# Shaping an antibody against TsaE

How does an antibody grip a surface where oily side chains lie among charged ones? Burying hydrocarbon is favorable, but stripping water from a charge is costly unless a partner compensates. That is the problem posed by this patch of strands, loops and helix on TsaE, a tRNA threonylcarbamoyladenosine biosynthesis protein from the Microgenomates group.

Target sequence: MEKVTREFTSKSAEETKSFAKNLAKKIKAGEIVALYGSLGAGKTTFVQGLVAGLGYEGRVFSPTFIFVRPYKLANSKHPPARLRQANRAGKTGNRKQKGKIKTLYHIDLYRVEKETDLKTLGIEEFLADKDAASVIEWPEKIDKILPKETIKIKIEIIGENERRIKVDE

Starting antibody Fv: VH: QVQLQESGPGLVEPSGTLSLTCAVSGGSSMSGYIWTWVRQTPGTGLEWIGEISGDDQTIYNPSLKSRVTISVDKSKNQFSLKLSSVIAADTAAYYCARQGLLGNPLAYWGQGTLVTVSS VL: DIQMTQSPSSLSASVGDRVSITCRASQNVALFLNWYQQKPGKAPKLLINALKKLQSGVPSRVSGSGSGTDFTLTISSLQSEDFATYYCQQRFEDPITFGQGTKVEIK

Here is the predicted structure of the unmutated complex.
């Protein structure tokens, strides 16, 4: 099996956001990003960059207390049927980018108890949404149900303002 | 199973302050959840007033924001609503609730209490 | 604010009937669409979380469907305890907004 691992040393919150913004270009509808890291590692800062890279311009808050927070993405202005109809004649453009991302789900599992049955949790329907992408904080709570193709990102604190970001694709 | 119960005066004079308390029992600590106030009238239907999180972060309906305060007392397992400068249109059934997961619904509700604003 | 519009405002039905209630959001609410049942003098009761997930204790004759802006609550074989008012509610963005309600009455 071939893994592509990228490593980046960030020296500020702004560098972390910029890295995530560039990574957003690779995220497609239906994909899942799992963010690993300790409390205070900068996972929410990373999400700020990621959603900005997907076209969201609002404020980003950790969804710790609400579990799942949606971010409406500007690139969802065409419904799938209209987009497919617009591309049927073999015209240029959007035929290559099937299923634009309409929503990013920002999921925070920090408060999920280990005894919680995954079926009772109900997260699988959000992860299966083909019109959305997901970014998950504290994904170790659901390791058993993460798809094999999940993009795994680890953020390590290596200094006061320094973070090591590893991306496994 | 978490249980919620509203209490407070059922009659408030115009220009006064509506003050309600929601007692929480039978569940986990308050700090892990979002606690919500909703009201209902025949004319306006169900209306969200606002909510407070376990870290005391509040979000209010913009239509009421200048008049509403929600607070939590974790030591008493209670949260409260104050609505100032009340008018006749504030006459409603008031409900407290706890938010659920996934679709972030109002999963658990108190029984409601009617508050009348009358001159 | 996201406006939630229910149709019809009321309907009359008999025990055993199939009934459907529609809810339309003024913009996309993704999976953040919930349904409640309310009987006279009682608080609303959550029936369906996140589009179609039934709450514990809700009978399987109740179902939710739809996507994006258009949603339907269906009761496949109406029972006497189903005569109530039903509300949809979005949680996609603040403020939380509810539909105006649909009253299901006995014929």
């Amino acid at each position: 099996m071939e893994k592509v691992t990228r490593e980046f040393t960030s020296k500020s919150a702004e560098e972390t956001k910029s890295f995530a913004k560039n990574l957003a270009k690779k995220i497609k509808a239906g994909e899942i990003v799992a963010l690993y890291g300790s409390l205070g590692a900068g996972k929410t800062t990373f999400v700020q960059g990621l959603v900005a890279g997907l076209g969201y311009e609002g404020r980003v808050f950790s969804p710790t207390f609400i579990f799942v927070r949606p971010y409406k993405l500007a690139n969802s202005k065409h419904p799938p049927a209209r987009l497919r109809q617009a591309n049927r004649a073999g015209k240029t453009g959007n035929r290559k980018q099937k299923g634009k991302i309409k929503t990013l789900y920002h999921i925070d599992l920090y408060r999920v108890e280990k005894e919680t049955d995954l079926k009772t949790l109900g997260i699988e329907e959000f992860l299966a949404d083909k019109d959305a992408a997901s970014v998950i904080e504290w994904p170790e709570k659901i390791d058993k149900i993460l798809p094999k193709e999940t993009i795994k990102i680890k953020i390590e604190i290596i200094g006061e303002n320094e973070r090591r970001i590893k991306v496994d694709e | 199973q978490v249980q919620l119960q509203e209490s407070g005066p059922g009659l408030v004079e115009p220009s006064g302050t509506l003050s309600l308390t929601c007692a929480v029992s039978g569940g986990s600590s308050m700090s892990g959840y979002i606690w919500t106030w909703v009201r209902q009238t025949p004319g306006t239907g169900l209306e969200w007033i606002g909510e407070i999180s376990g870290d005391d972060q509040t979000i209010y309906n913009p239509s009421l924001k200048s008049r509403v305060t929600i607070s939590v007392d974790k030591s008493k397992n209670q949260f409260s609503l104050k609505l100032s400068s009340v008018i006749a249109a504030d006459t409603a059934a008031y409900y407290c609730a706890r938010q659920g997961l996934l679709g972030n619904p109002l999963a658990y509700w108190g029984q409601g209490t009617l508050v009348t604003v009358s001159s | 604010d996201i406006q939630m519009t229910q149709s019809p405002s009321s309907l009359s039905a008999s025990v055993g009937d199939r009934v459907s209630i529609t809810c339309r959001a003024s913009q996309n609410v993704a999976l953040f669409l919930n349904w409640y049942q309310q009987k006279p003098g009682k608080a609303p009761k959550l029936l369906i979380n996140a589009l179609k997930k039934l709450q514990s204790g809700v009978p399987s004759r109740v179902s939710g469907s739809g996507s994006g802006t258009d949603f339907t609550l269906t009761i496949s074989s109406l029972q006497s305890e189903d005569f109530a008012t039903y509300y949809c509610q979005q949680r996609f963005e603040d403020p939380i907004t509810f539909g105006q309600g649909t009253k299901v009455e006995i014929k």

Every structure here is a computer model, and every binding outcome is predicted from those models, not measured.

Antibody residues carry H: for the heavy chain or L: for the light, and target residues have no prefix. Numbering runs sequentially along each chain, without an antibody numbering scheme. Each step tests one substitution against the template, the best design so far. Our first template has no reliable placement on the target.

## Around the binding loops

Q: Suppose the template acquires L:Asn28 to Gln, in CDR-L1. Which way does predicted binding move?

A: Probably nowhere, so the template stays. The amide reaches one carbon farther, but neither version settles into a trustworthy pose.

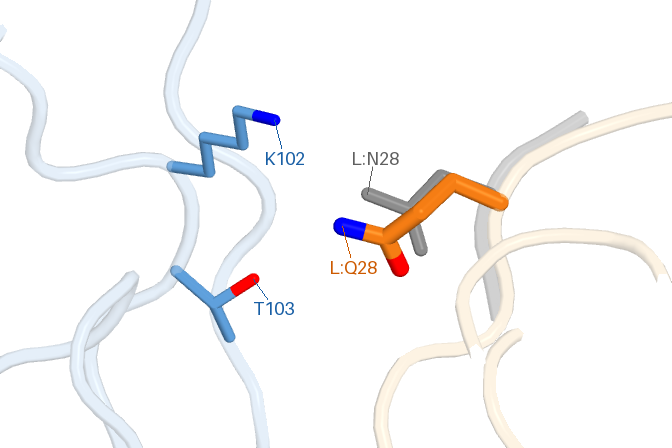
L:Asn28 to Gln near Lys102 and Thr103, with the old side chain gray, the new one orange and target residues blue. The close-ups each come from a single predicted structure, whose polar contacts are dashed; only those that persist from model to model count as bonds in the text.

Q: Is L:Phe92 to Ser, in CDR-L3, an upgrade?

A: No, it is a predicted downgrade, and we keep phenylalanine. A small hydroxyl group offers much less packing surface than a ring, though with both poses uncertain we cannot name a lost contact.

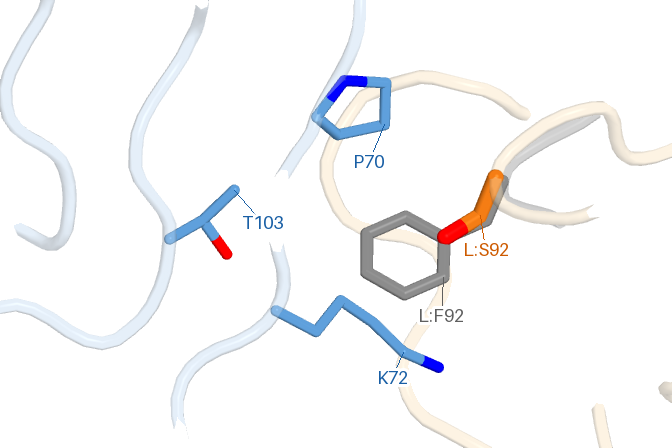
L:Phe92 to Ser, with target Pro70, Lys72 and Thr103.

Q: A colleague thinks H:Asn104 to Pro, in CDR-H3, weakens binding. Is that so?

A: The prediction agrees, and asparagine stays. Proline restricts the backbone and removes hydrogen-bond donors. Either might matter, but we have no dependable complex to consult.

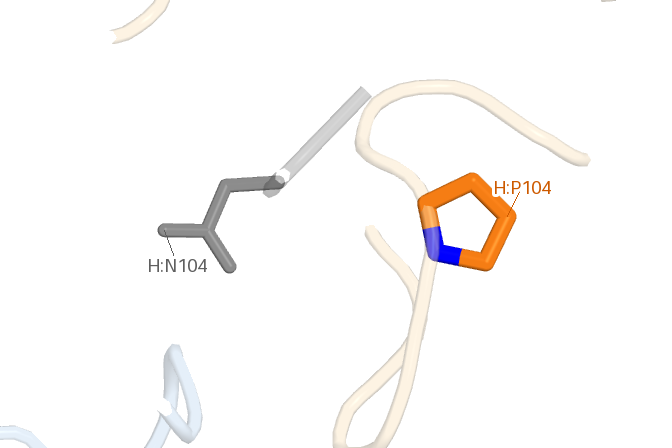
H:Asn104 to Pro, with the old binder laid onto the new pose and no target residue close enough to draw.

Q: Is the antibody a worse binder after H:Ser53 to Thr, in CDR-H2?

A: No, it is predicted to bind about the same, and we keep serine. Threonine retains the hydroxyl and adds a methyl, leaving the placement unresolved.

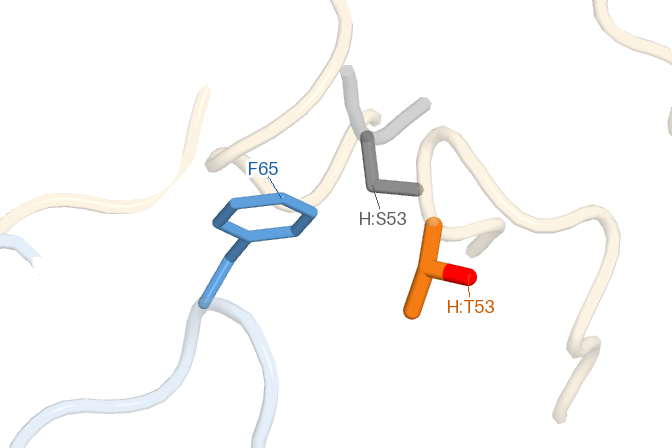
H:Ser53 to Thr, with target Phe65.

Q: Where would L:Leu31 to Ala, in CDR-L1, take binding?

A: Downward, the model suggests, so leucine remains. Shortening the side chain may sacrifice hydrophobic contact, although neither pose is firm enough to show it.

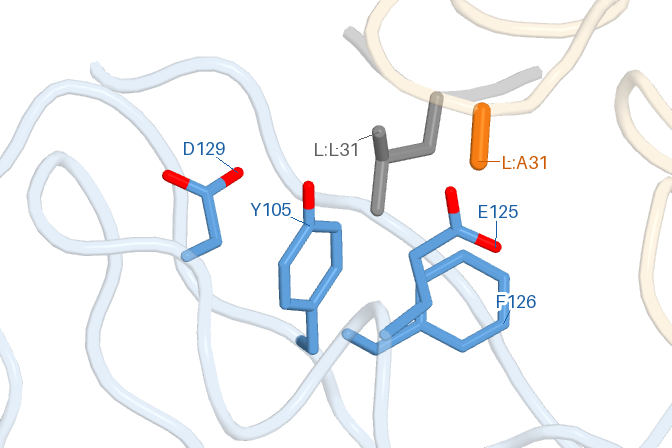
L:Leu31 to Ala, with target Tyr105, Glu125, Phe126 and Asp129.

Q: Does H:Gln99 to Asp, in CDR-H3, improve on the template?

A: No, predicted binding falls, and glutamine stays. A neutral amide becomes a shorter, charged group, but the uncertain poses leave the cause open.

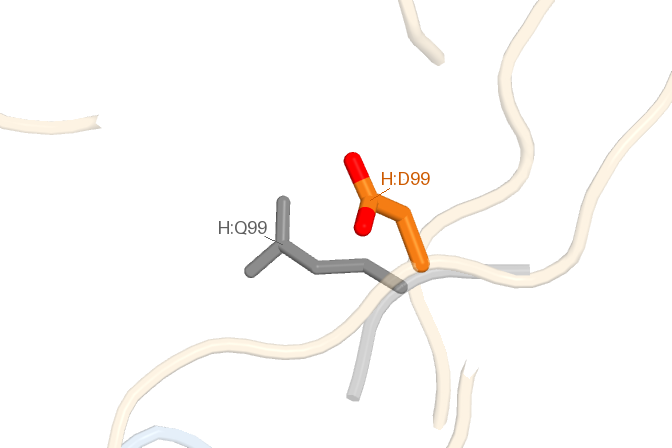
H:Gln99 to Asp, with the old binder laid onto the new pose and no target residue within drawing range.

Q: Would our colleague be right to expect poorer binding from L:Ala30 to Lys, in CDR-L1?

A: No, predicted binding is far stronger, and this becomes the template. With alanine there was no reliable pose. Now lysine lies against Asp129 and forms salt bridges with both Asp129 and Asp131. A long, positive side chain suits this acidic loop, and plausibly anchors the antibody in one orientation.

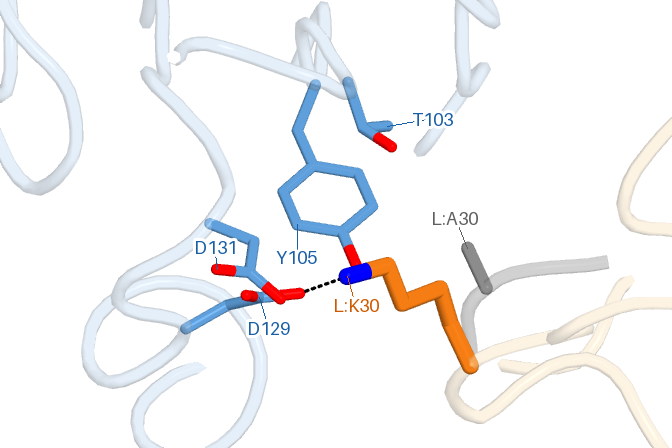
L:Ala30 to Lys, with target Thr103, Tyr105, Asp129 and Asp131.

## The first and second heavy-chain loops

Q: Does binding suffer after H:Gln57 to Glu, in CDR-H2?

A: No, it is modeled as about equal, and the template stands. Glutamine hydrogen-bonds to Arg59, whereas glutamate bonds to the backbone of Ser62. Both rest against Phe61, so this looks like an even exchange of polar partners.

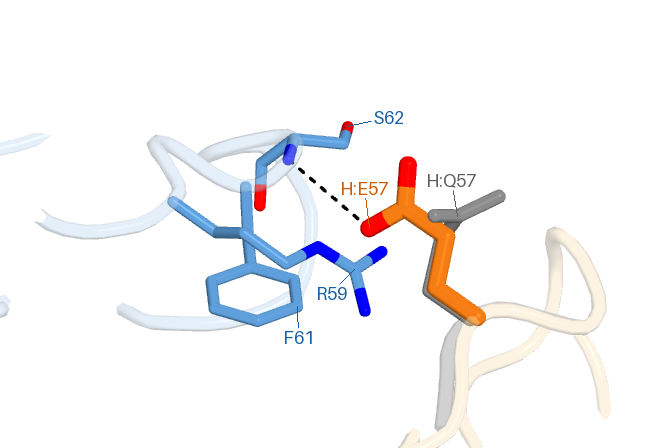
H:Gln57 to Glu, with target Arg59, Phe61 and Ser62.

Q: Imagine H:Gly32 to Asp, in CDR-H1. In which direction does binding go?

A: It most likely stays flat, and we keep glycine. Glycine only grazes Phe65 and Arg111, while aspartate makes a salt bridge with Arg111. The cost of dehydrating the charges may cancel their attraction, so a new salt bridge need not bring a gain.

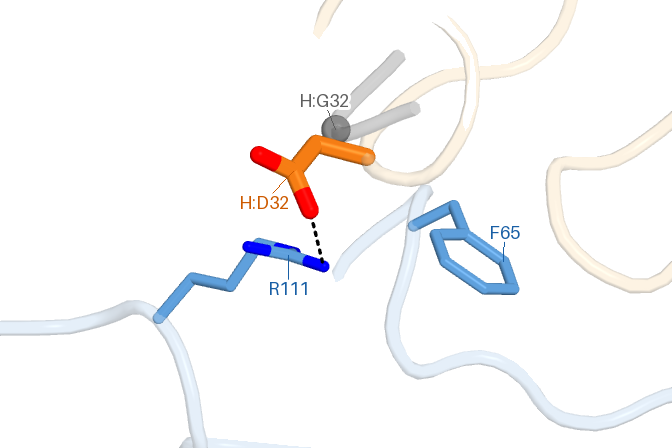
H:Gly32 to Asp, with target Phe65 and Arg111.

Q: Is H:Ile59 to Asn, in CDR-H2, an upgrade?

A: No, the prediction is a sideways move, and isoleucine stays. Both residues contact Phe61, suggesting that this position tolerates some polarity. Elsewhere, L:Lys53 gains a hydrogen bond to the Thr120 backbone, with no evident net benefit.

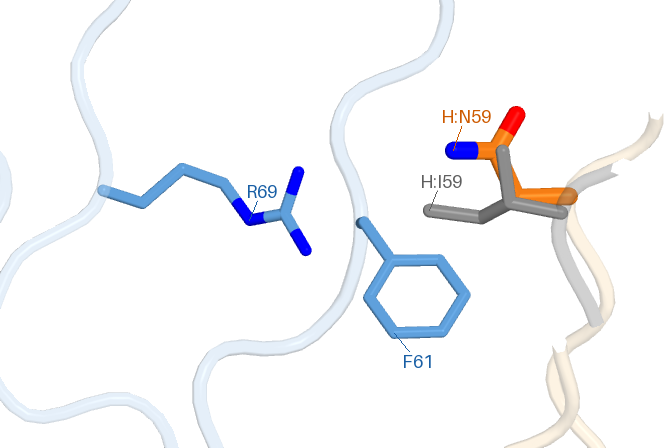
H:Ile59 to Asn, with target Phe61 and Arg69.

## Where CDR-L1 and CDR-H3 meet the target

Q: Our colleague suspects that L:Leu31 to Gly binds more poorly. Do you agree?

A: The model does, and leucine is retained. It nestles against Glu125 and Phe126 on a target helix, whereas glycine makes no lasting contact. Lost packing is the likely cause, consistent with the earlier alanine result.

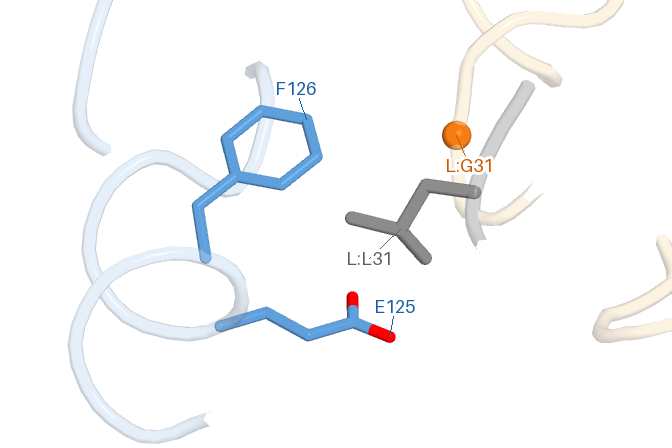
L:Leu31 to Gly, with target Glu125 and Phe126.

Q: Is the antibody worse off with H:Gly103 to Ile, in CDR-H3?

A: No, it is predicted to bind better, and we adopt it as the template. Glycine had no persistent contact, but isoleucine reaches Phe126, a natural partner for branched hydrocarbon.

The loop adjusts too. H:Leu102 gains a backbone-to-backbone hydrogen bond with Val68 and loses contact with Leu121, while H:Asn104 gives up its bond to the Val68 backbone. The gain may reflect both the added packing and this rearrangement.

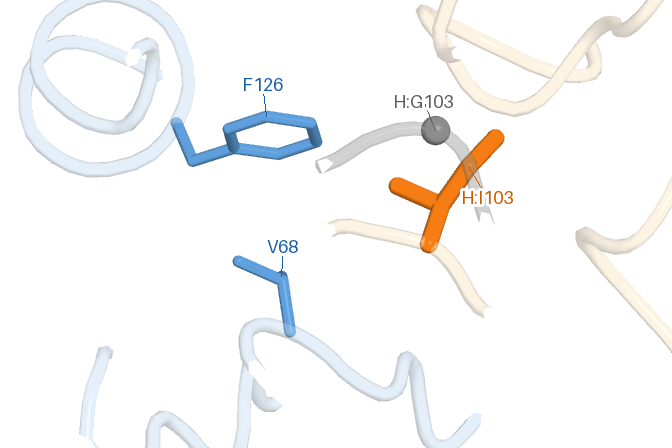
H:Gly103 to Ile, with target Val68 and Phe126.

Q: If we make H:Asn104 to Trp, how does predicted binding shift?

A: Hardly at all, so asparagine stays. It lies against Ile66, while tryptophan spreads across Pro63, Phe67 and Arg69. Meanwhile H:Gln57 loses the bond it makes to the Ser62 backbone in this template, and L:Arg91 no longer sits close to the like-charged Arg69. Gains and losses may balance.

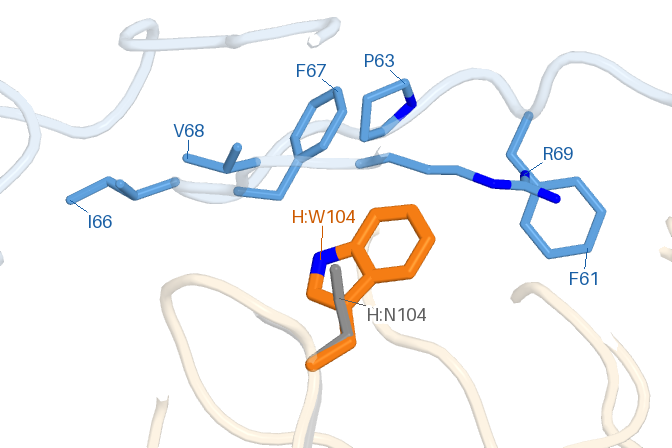
H:Asn104 to Trp, with target Phe61, Pro63, Ile66, Phe67, Val68 and Arg69.

Q: Does L:Leu31 to Tyr count as an upgrade?

A: No, it is a computed downgrade, and we keep leucine. Both side chains meet Glu125 and Phe126. Elsewhere, H:Leu102 regains Leu121 and H:Gln57 loses its Ser62 bond. These contacts do not clearly explain the decline, but since alanine and glycine also fared worse, leucine's size and shape may fit best.

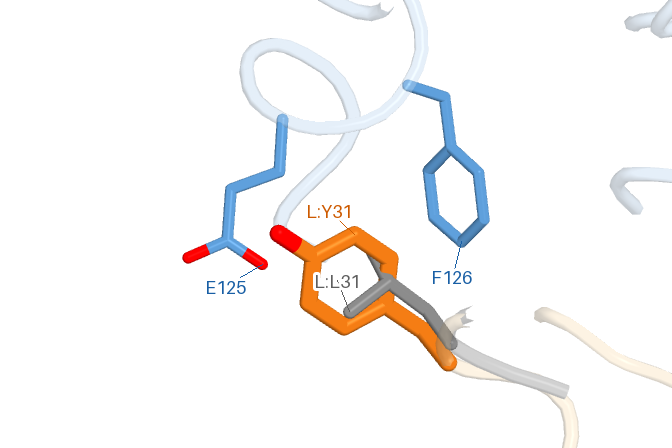
L:Leu31 to Tyr, with target Glu125 and Phe126.

Q: Is our colleague correct that H:Leu101 to Ile, in CDR-H3, weakens binding?

A: No, predicted binding is much stronger, and this becomes the template. Direct contacts explain little: leucine brushes Phe65 and Phe67, and isoleucine brushes Phe65, Ile66 and Leu121.

Look instead at the surroundings. H:Leu102 adds a backbone-to-backbone hydrogen bond with Ile66, H:Glu51 meets Phe61, and H:Ile59 meets Arg59. In exchange, H:Ile34 and H:Asn104 leave Ile66, and H:Gln57 loses its Ser62 bond. Isoleucine branches next to the backbone and favors extended conformations, so it may help the loop pair with the target strand.

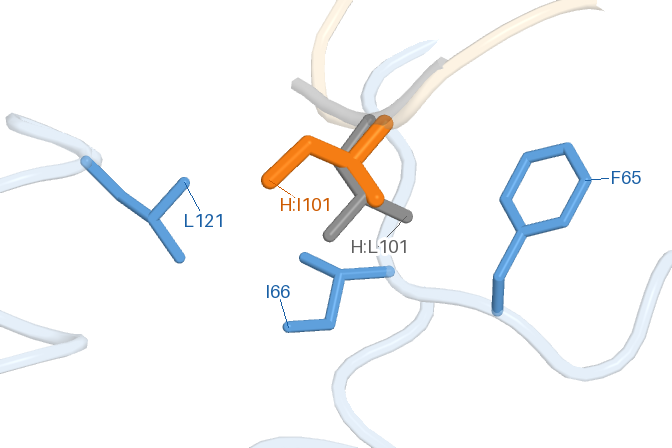
H:Leu101 to Ile, with target Phe65, Ile66 and Leu121.

## The assembled interface

The best design carries L:Ala30 to Lys, H:Gly103 to Ile and H:Leu101 to Ile. It has a confidently modeled interface and is predicted to bind far better than the starting antibody.

Final sequence: VH: QVQLQESGPGLVEPSGTLSLTCAVSGGSSMSGYIWTWVRQTPGTGLEWIGEISGDDQTIYNPSLKSRVTISVDKSKNQFSLKLSSVIAADTAAYYCARQGILINPLAYWGQGTLVTVSS VL: DIQMTQSPSSLSASVGDRVSITCRASQNVKLFLNWYQQKPGKAPKLLINALKKLQSGVPSRVSGSGSGTDFTLTISSLQSEDFATYYCQQRFEDPITFGQGTKVEIK

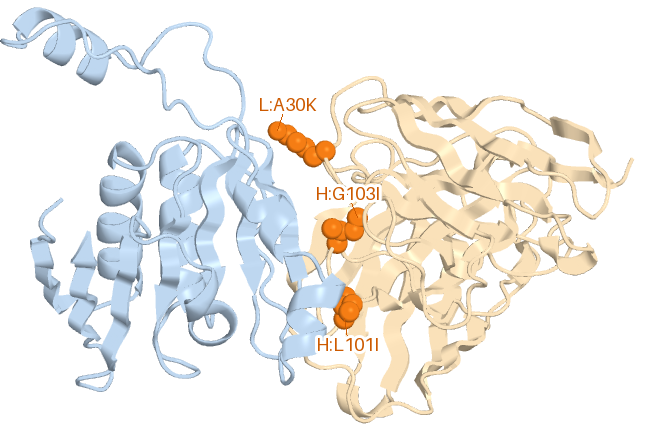
The whole final complex, with the target pale blue, the binder pale orange and side chains that differ from the start as orange spheres.

So what does this target want? The predictions favor a long, positive side chain at L:30, facing Asp129 and Asp131, and medium-sized aliphatic side chains at L:31 and H:103, against Phe126. They also favor isoleucine at H:101, beside the H:Leu102 backbone that pairs with Ile66 and Val68.

Other modeled contacts support these, though most were not tested individually. L:Phe32 covers Val68, Pro70, Tyr105 and Phe126, L:Phe92 rests on Pro70, Lys72 and Thr103, and CDR-H2 gathers around Phe61. Salt bridges join H:Glu51 to Arg69, L:Lys52 to Glu125 and L:Glu93 to Lys72.

The predictions discourage glycine, alanine or tyrosine at L:31. On the weaker evidence of uncertain poses, they also discourage serine at L:92, aspartate at H:99 and proline at H:104. Added acid at H:32 or H:57 and added bulk at H:104 bring no clear predicted benefit.